User: The target is a bacterial LpdD-like chaperone-like domain-containing protein: MFTVATREGVRDLQASVQVIGTDILVAIRGGTRPHIGAVAVAQPRPSLRDPGKTSATASVFCFPGHKEDELVKAAAEAMAAALNARVVVTAGVHWDDLDDADIRTIIRNTRVLGDLIIERLTREKKEDTAEND

The starting antibody Fv is: VH: QVELVQSGAEVKKPGESLKISCKGSGYYTDWWVIGWVRQAPGKGLEWMGEIYILFDFTEYSPSFQGQVTISADKSISTAYLQWSSLKASDTAMYYCARVNVIANSFDYWGQGTLVTVSS VL: DIALTQPASVSGSPGQSITISCTGTSSDITSDTPISWYQQHPGKAPKLMIYESSKRASGVSNRFSGSKSGNTASLTISGLQAEDEADYYCSSYIYSRQIYVFGGGTKLTVL

Predicted starting complex, target first:
Amino acid sequence: MFTVATREGVRDLQASVQVIGTDILVAIRGGTRPHIGAVAVAQPRPSLRDPGKTSATASVFCFPGHKEDELVKAAAEAMAAALNARVVVTAGVHWDDLDDADIRTIIRNTRVLGDLIIERLTREKKEDTAEND
Amino acid sequence: QVELVQSGAEVKKPGESLKISCKGSGYYTDWWVIGWVRQAPGKGLEWMGEIYILFDFTEYSPSFQGQVTISADKSISTAYLQWSSLKASDTAMYYCARVNVIANSFDYWGQGTLVTVSS
Amino acid sequence: DIALTQPASVSGSPGQSITISCTGTSSDITSDTPISWYQQHPGKAPKLMIYESSKRASGVSNRFSGSKSGNTASLTISGLQAEDEADYYCSSYIYSRQIYVFGGGTKLTVL
Repeated sequence: MFTVATREGVRDLQASVQVIGTDILVAIRGGTRPHIGAVAVAQPRPSLRDPGKTSATASVFCFPGHKEDELVKAAAEAMAAALNARVVVTAGVHWDDLDDADIRTIIRNTRVLGDLIIERLTREKKEDTAEND
Repeated sequence: QVELVQSGAEVKKPGESLKISCKGSGYYTDWWVIGWVRQAPGKGLEWMGEIYILFDFTEYSPSFQGQVTISADKSISTAYLQWSSLKASDTAMYYCARVNVIANSFDYWGQGTLVTVSS
Repeated sequence: DIALTQPASVSGSPGQSITISCTGTSSDITSDTPISWYQQHPGKAPKLMIYESSKRASGVSNRFSGSKSGNTASLTISGLQAEDEADYYCSSYIYSRQIYVFGGGTKLTVL
């Protein structure tokens, strides 16, 4: 298990990451009221657009909150495709009185978290594969 | 391999419309953020704005807000920069670049599209 | 308004070291604000050289180094070579405004 966080200073997000066999569990949190507002389950699959490449499809369960749902789905799909693994992402990202600038910051921070997780797990996966040869 | 390929040079007259393109190749292109950067002849680089392709979410520089439209078609991994009515002052080289949101930098650049607007 | 100020030009002889400065003119640019550096040869697209103020991009020579102190970033090129003659731009993401800005650029001449 490891933790990653954004360091924007405003609307920052944190993720806890746990590897369970080949599956990955990610819990994203942020805001003034920690909770779980959405869950995405993403599965990798062969890409129809780019043969030989991996894509992913996610299912989302959510409480009301449209932008949070799209962010969680997108992050889960990106991670599952990049890692060629099942990824479960939960998110509890909630602030009261968000304006457009706040939403932009949250989108950017979600993007940053996703990339940090992908980079770290991609490095660890390559190391594990090389050692097992 | 990350690659950004832009549409070819354009010669236009004031008042005409134009849409130029930037096609991305690589892994997870739907996840990419594409920025547009202007360089007038003999001048420096100016950030115009960017698009989060997956979310169809666009940010604009205040200097370009309302003057251009940034859009994307993620089904073909392509971002666009569009003018409804060109001015002579729009004569410039236009670059697209992939934004690295962790590093806050532009890690890969297209080759540029020269737009010439003259009578 | 938010600006990154660079000298218009710098020059050096082959083998020397030179430094290009990039100074933020607003309180929005602090010691925590990361700076990136781009090299542009005539007729070519810019190329990322330094990101996060001091990290070299992949494939960039260790002759290029970046540093930052307060609101001033520096790009240092050691062992100056003729092919280093180019325009150099600094850039930053301004968190409070959610925009990128570029410096005005510095023309490096190798004498």

Where does it sit?

Advisor: Mainly on helices, covering an alanine-rich target patch from Ala74 to Ala82 and a row of arginines, Arg104, Arg108 and Arg111. All structures and binding outcomes here are computed, not measured. Antibody residues are labelled heavy or light, and numbering is sequential along each chain.

User: What does light p.Tyr93Trp do?

Advisor: It is predicted to impair binding. Light Tyr93 rests against target Arg108, and the larger indole may not fit there, though the variant has no reliable pose to inspect.

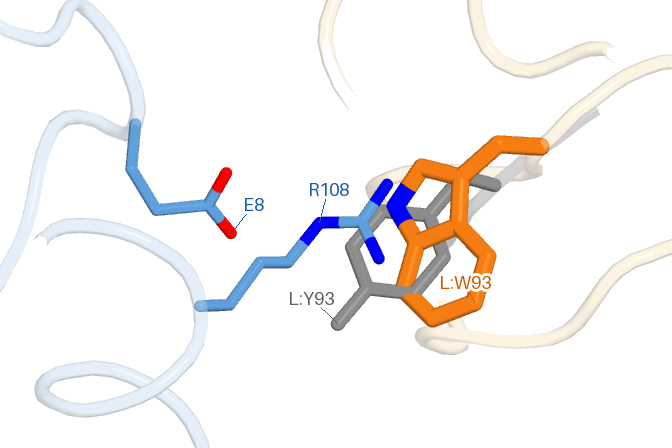
Light p.Tyr93Trp is shown with the old side chain gray, the new one orange, and target Glu8 and Arg108 blue. Each close-up shows one of several predicted models, with close polar atoms joined by dashes; the description keeps to bonds found in a majority of the models.

User: And heavy p.Tyr27Lys + light p.Gln98Asp?

Advisor: The modelled interaction gets weaker. Heavy Tyr27 originally grazes target Lys53, and light Gln98 hydrogen-bonds to target Thr105. The new contacts are uncertain, and neither change can be blamed alone.

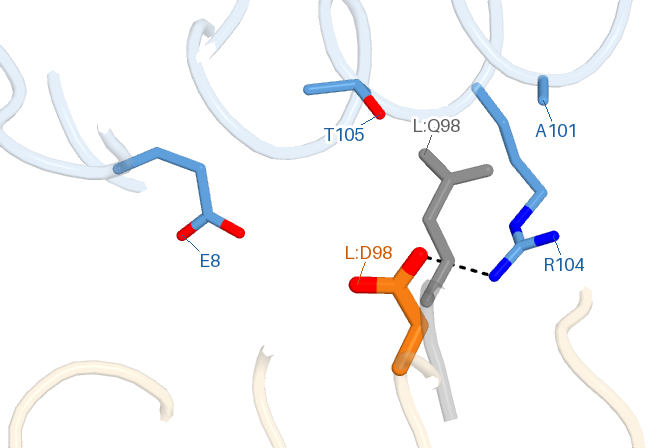
Light p.Gln98Asp is shown with target Ala101, Arg104 and Thr105.

User: How does heavy p.Trp31Met fare?

Advisor: It is inferior by the score. The tryptophan lies against target Ala74, Ala75, Ala78 and Arg111, hydrogen-bonding to Asp115 and, through its backbone, to Arg111. Methionine cannot be placed reliably, perhaps because it lacks the broad ring and its NH donor.

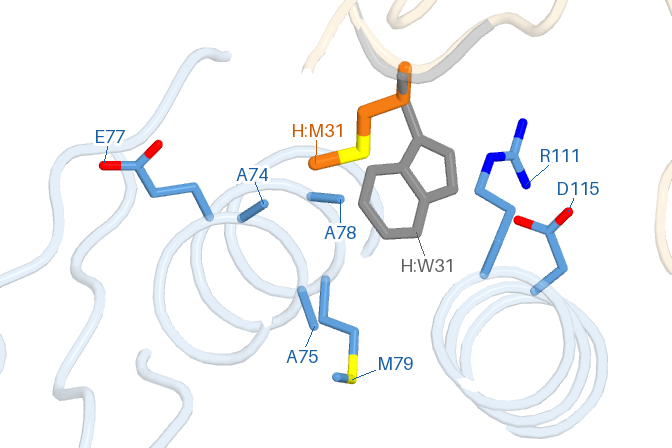
Heavy p.Trp31Met is laid onto the earlier pose beside target Ala78, Arg111 and Asp115.

User: What about heavy p.Val101Ala?

Advisor: It is predicted to be harmless, with no clear gain. Packing against target Arg111 and Val112 disappears, but the hydrogen bond from its backbone to target Arg108 survives, suggesting that the side chain matters little. The start remains the best design so far.

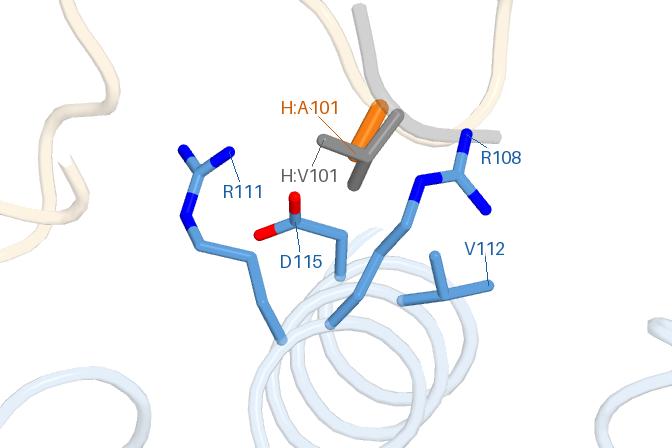
Heavy p.Val101Ala appears with target Arg108, Arg111 and Val112.

User: And heavy p.Trp31Tyr?

Advisor: This step weakens the modelled interaction. Tyrosine's contacts are unresolved, but aromaticity alone seems insufficient to replace an indole that both covers the target alanines and reaches Asp115.

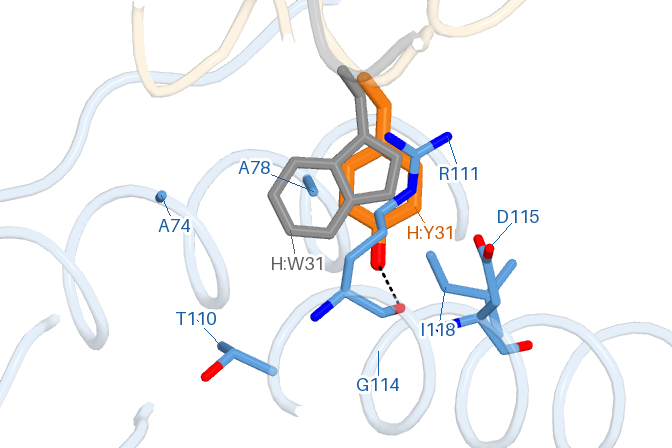
Heavy p.Trp31Tyr appears with target Ala78, Arg111 and Asp115.

User: What happens with light p.Tyr93Pro?

Advisor: The change is predicted to be harmful. Proline removes the aromatic ring lying on target Arg108 and may distort the loop, although the resulting pose is uncertain.

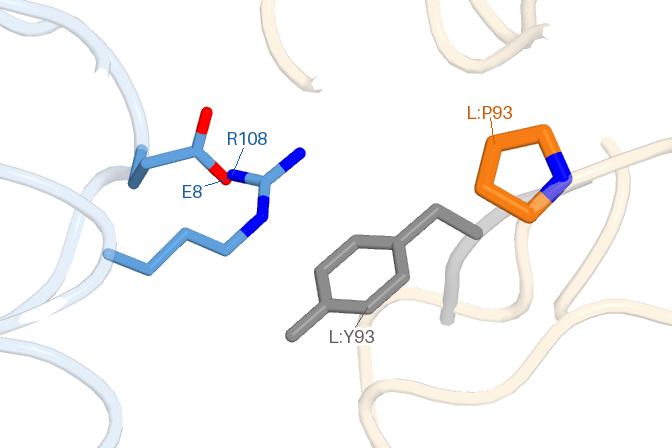
Light p.Tyr93Pro is drawn with target Glu8 and Arg108.

User: And light p.Gln98Arg?

Advisor: It is predicted to improve binding and is carried into the best design so far. A hydrogen bond to target Thr105 gives way to packing against target Arg104. Arginines can stack despite their like charges, which may help here, but the contacts do not fully explain the gain.

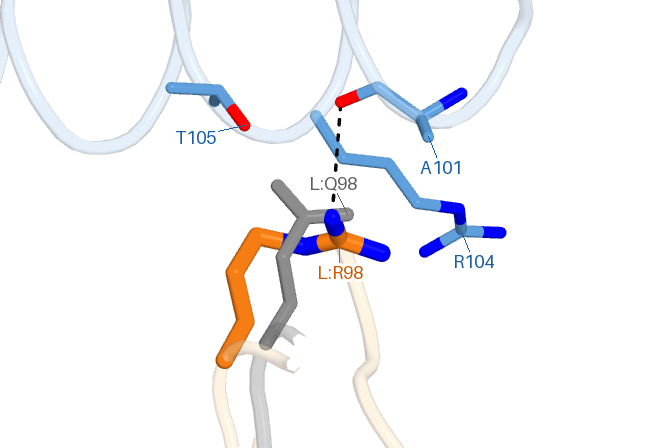
Light p.Gln98Arg is drawn with target Ala101, Arg104 and Thr105.

User: From there, what does heavy p.Phe57Asp do?

Advisor: The modelled interaction gets much weaker. Phenylalanine presses against target Arg104 and Ile107. Aspartate could in principle pair with the arginine, but no dependable pose emerges, and losing the nonpolar surface probably costs more.

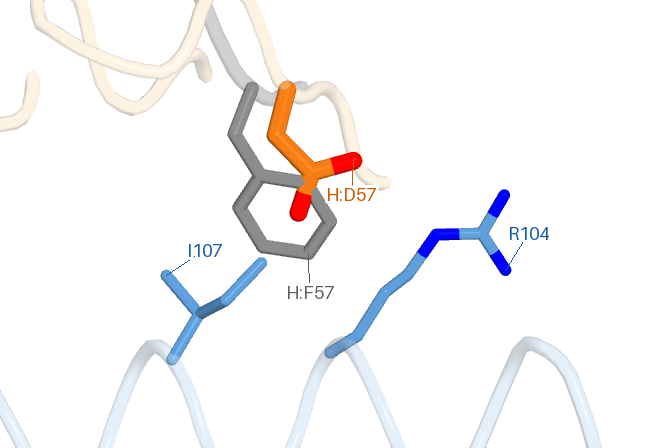
Heavy p.Phe57Asp is shown beside target Arg104 and Ile107.

User: How about heavy p.Trp31Arg + light p.Arg98Thr?

Advisor: The pair is far inferior by the score. It removes both the indole on the target's alanine patch and the arginine lying against target Arg104. A new positive charge near target Arg111 may add repulsion, but the pose is unclear and the effects are inseparable.

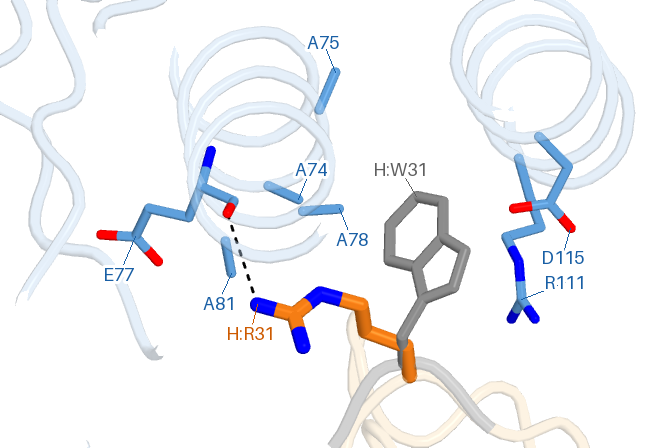
Heavy p.Trp31Arg is shown with target Ala78, Arg111 and Asp115.

User: And heavy p.Asp30Arg?

Advisor: Predicted binding is essentially unchanged, so aspartate stays. The salt bridge switches from target Arg49 to Glu77, with the like charge of target Lys73 nearby. Heavy Ile102 gains packing on target Glu119, while the backbone of heavy Lys74 loses its hydrogen bond to target Arg49. These shifts plausibly cancel.

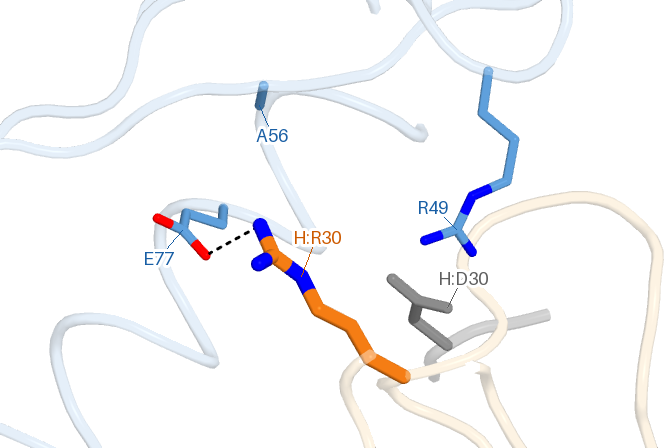
Heavy p.Asp30Arg appears with target Arg49 and Glu77.

User: What does heavy p.Phe57His give?

Advisor: It is predicted to impair binding greatly. Histidine keeps a ring, but a smaller, more polar one. Its placement is uncertain; as with aspartate, the likely loss is hydrophobic contact with target Ile107 and the stem of Arg104.

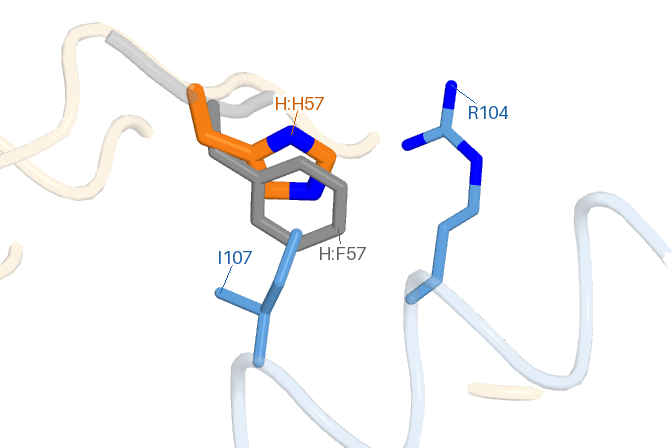
Heavy p.Phe57His is laid onto the earlier pose beside target Arg104 and Ile107.

User: And heavy p.Trp31Tyr + light p.Tyr93Asn?

Advisor: Together they are predicted to be very harmful. Gone are the indole bonded to target Asp115 and the light tyrosine, which in the best design so far both touches and hydrogen-bonds to target Arg108. No trustworthy pose results. The heavy change is already unfavorable alone, so asparagine's share is unknown.

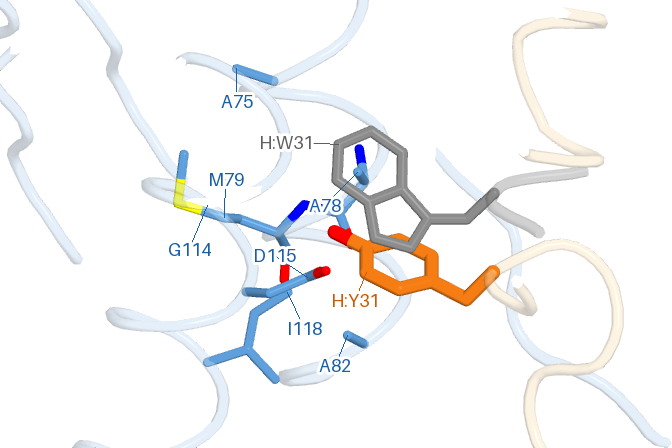
Heavy p.Trp31Tyr is drawn with target Ala75, Ala78 and Asp115.

User: What about heavy p.Tyr27Ala + light p.Tyr93Ala?

Advisor: By the score, this step is far inferior. Heavy Tyr27 only brushes target Thr54 beforehand, so losing the light Tyr93 contacts with target Arg108 seems the likelier cause. The changes are not separated, however, and the new contacts are unknown.

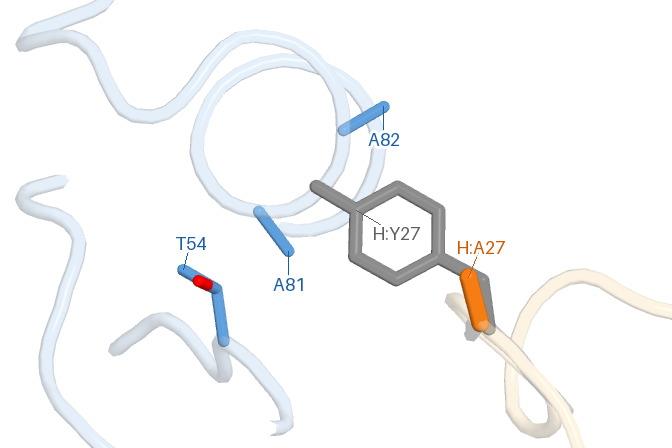
Heavy p.Tyr27Ala is drawn with target Thr54, Ala81 and Ala82.

User: And heavy p.Leu54Ala + heavy p.Ile102Val?

Advisor: The modelled interaction gets much stronger, and both changes are kept. Heavy Ala54 hardly reaches target Ala74, where leucine makes close contact, while heavy Val102 preserves packing on target Asp115 and Leu116. Elsewhere, heavy Tyr27 settles against target Ala81, and heavy Tyr28 trades its packing and hydrogen bond at target Ala82 for packing on Glu77 and Ala78. Smaller side chains may let the loops seat better, but neither change can be credited alone.

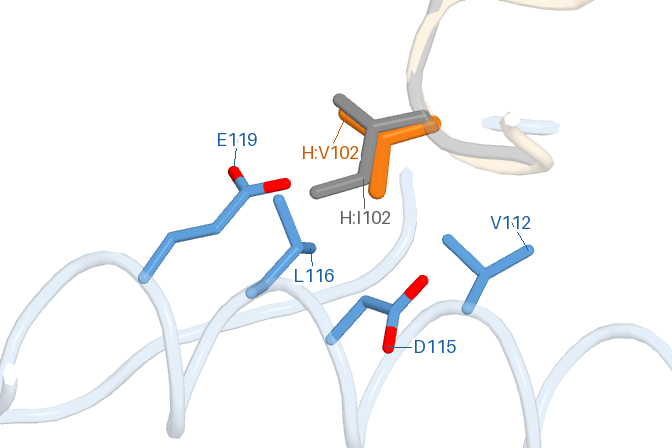
Heavy p.Ile102Val appears with target Val112, Asp115, Leu116 and Glu119.

User: Which design ranks highest overall?

Advisor: The one carrying heavy p.Leu54Ala + heavy p.Ile102Val + light p.Gln98Arg. It is far superior to the start by the score, with moderate confidence in its predicted interface.

Its sequence is: VH: QVELVQSGAEVKKPGESLKISCKGSGYYTDWWVIGWVRQAPGKGLEWMGEIYIAFDFTEYSPSFQGQVTISADKSISTAYLQWSSLKASDTAMYYCARVNVVANSFDYWGQGTLVTVSS VL: DIALTQPASVSGSPGQSITISCTGTSSDITSDTPISWYQQHPGKAPKLMIYESSKRASGVSNRFSGSKSGNTASLTISGLQAEDEADYYCSSYIYSRRIYVFGGGTKLTVL

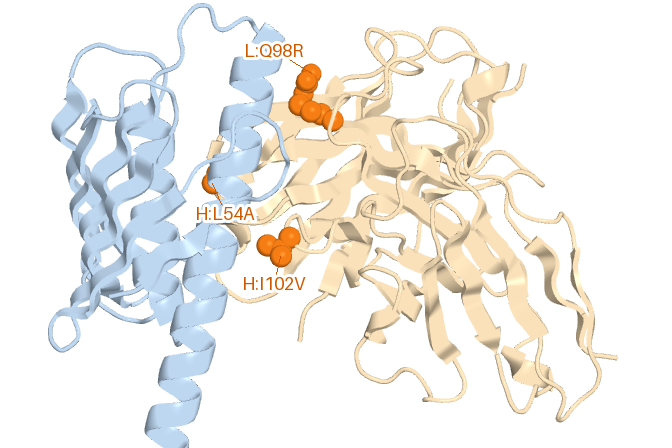
The final complex shows the target in pale blue, the antibody in pale orange, and side chains differing from the start as orange spheres.

User: What does this target want from a binder?

Advisor: The predictions favor aromatic rings against its alanines and arginines: heavy Trp31 on the alanine patch and bonded to target Asp115, heavy Phe57 against target Arg104 and Ile107, and light Tyr93 on target Arg108. Around these, heavy Asp30 and Glu59 form modelled salt bridges with target Arg49 and Arg104, respectively.

They also favor light Arg98 and, as a pair, the compact heavy Ala54 and Val102. Heavy position 30 tolerates arginine, and heavy 101 tolerates alanine. The main thing to avoid is replacing the three aromatic anchors, since even the other rings tried there are predicted to weaken binding.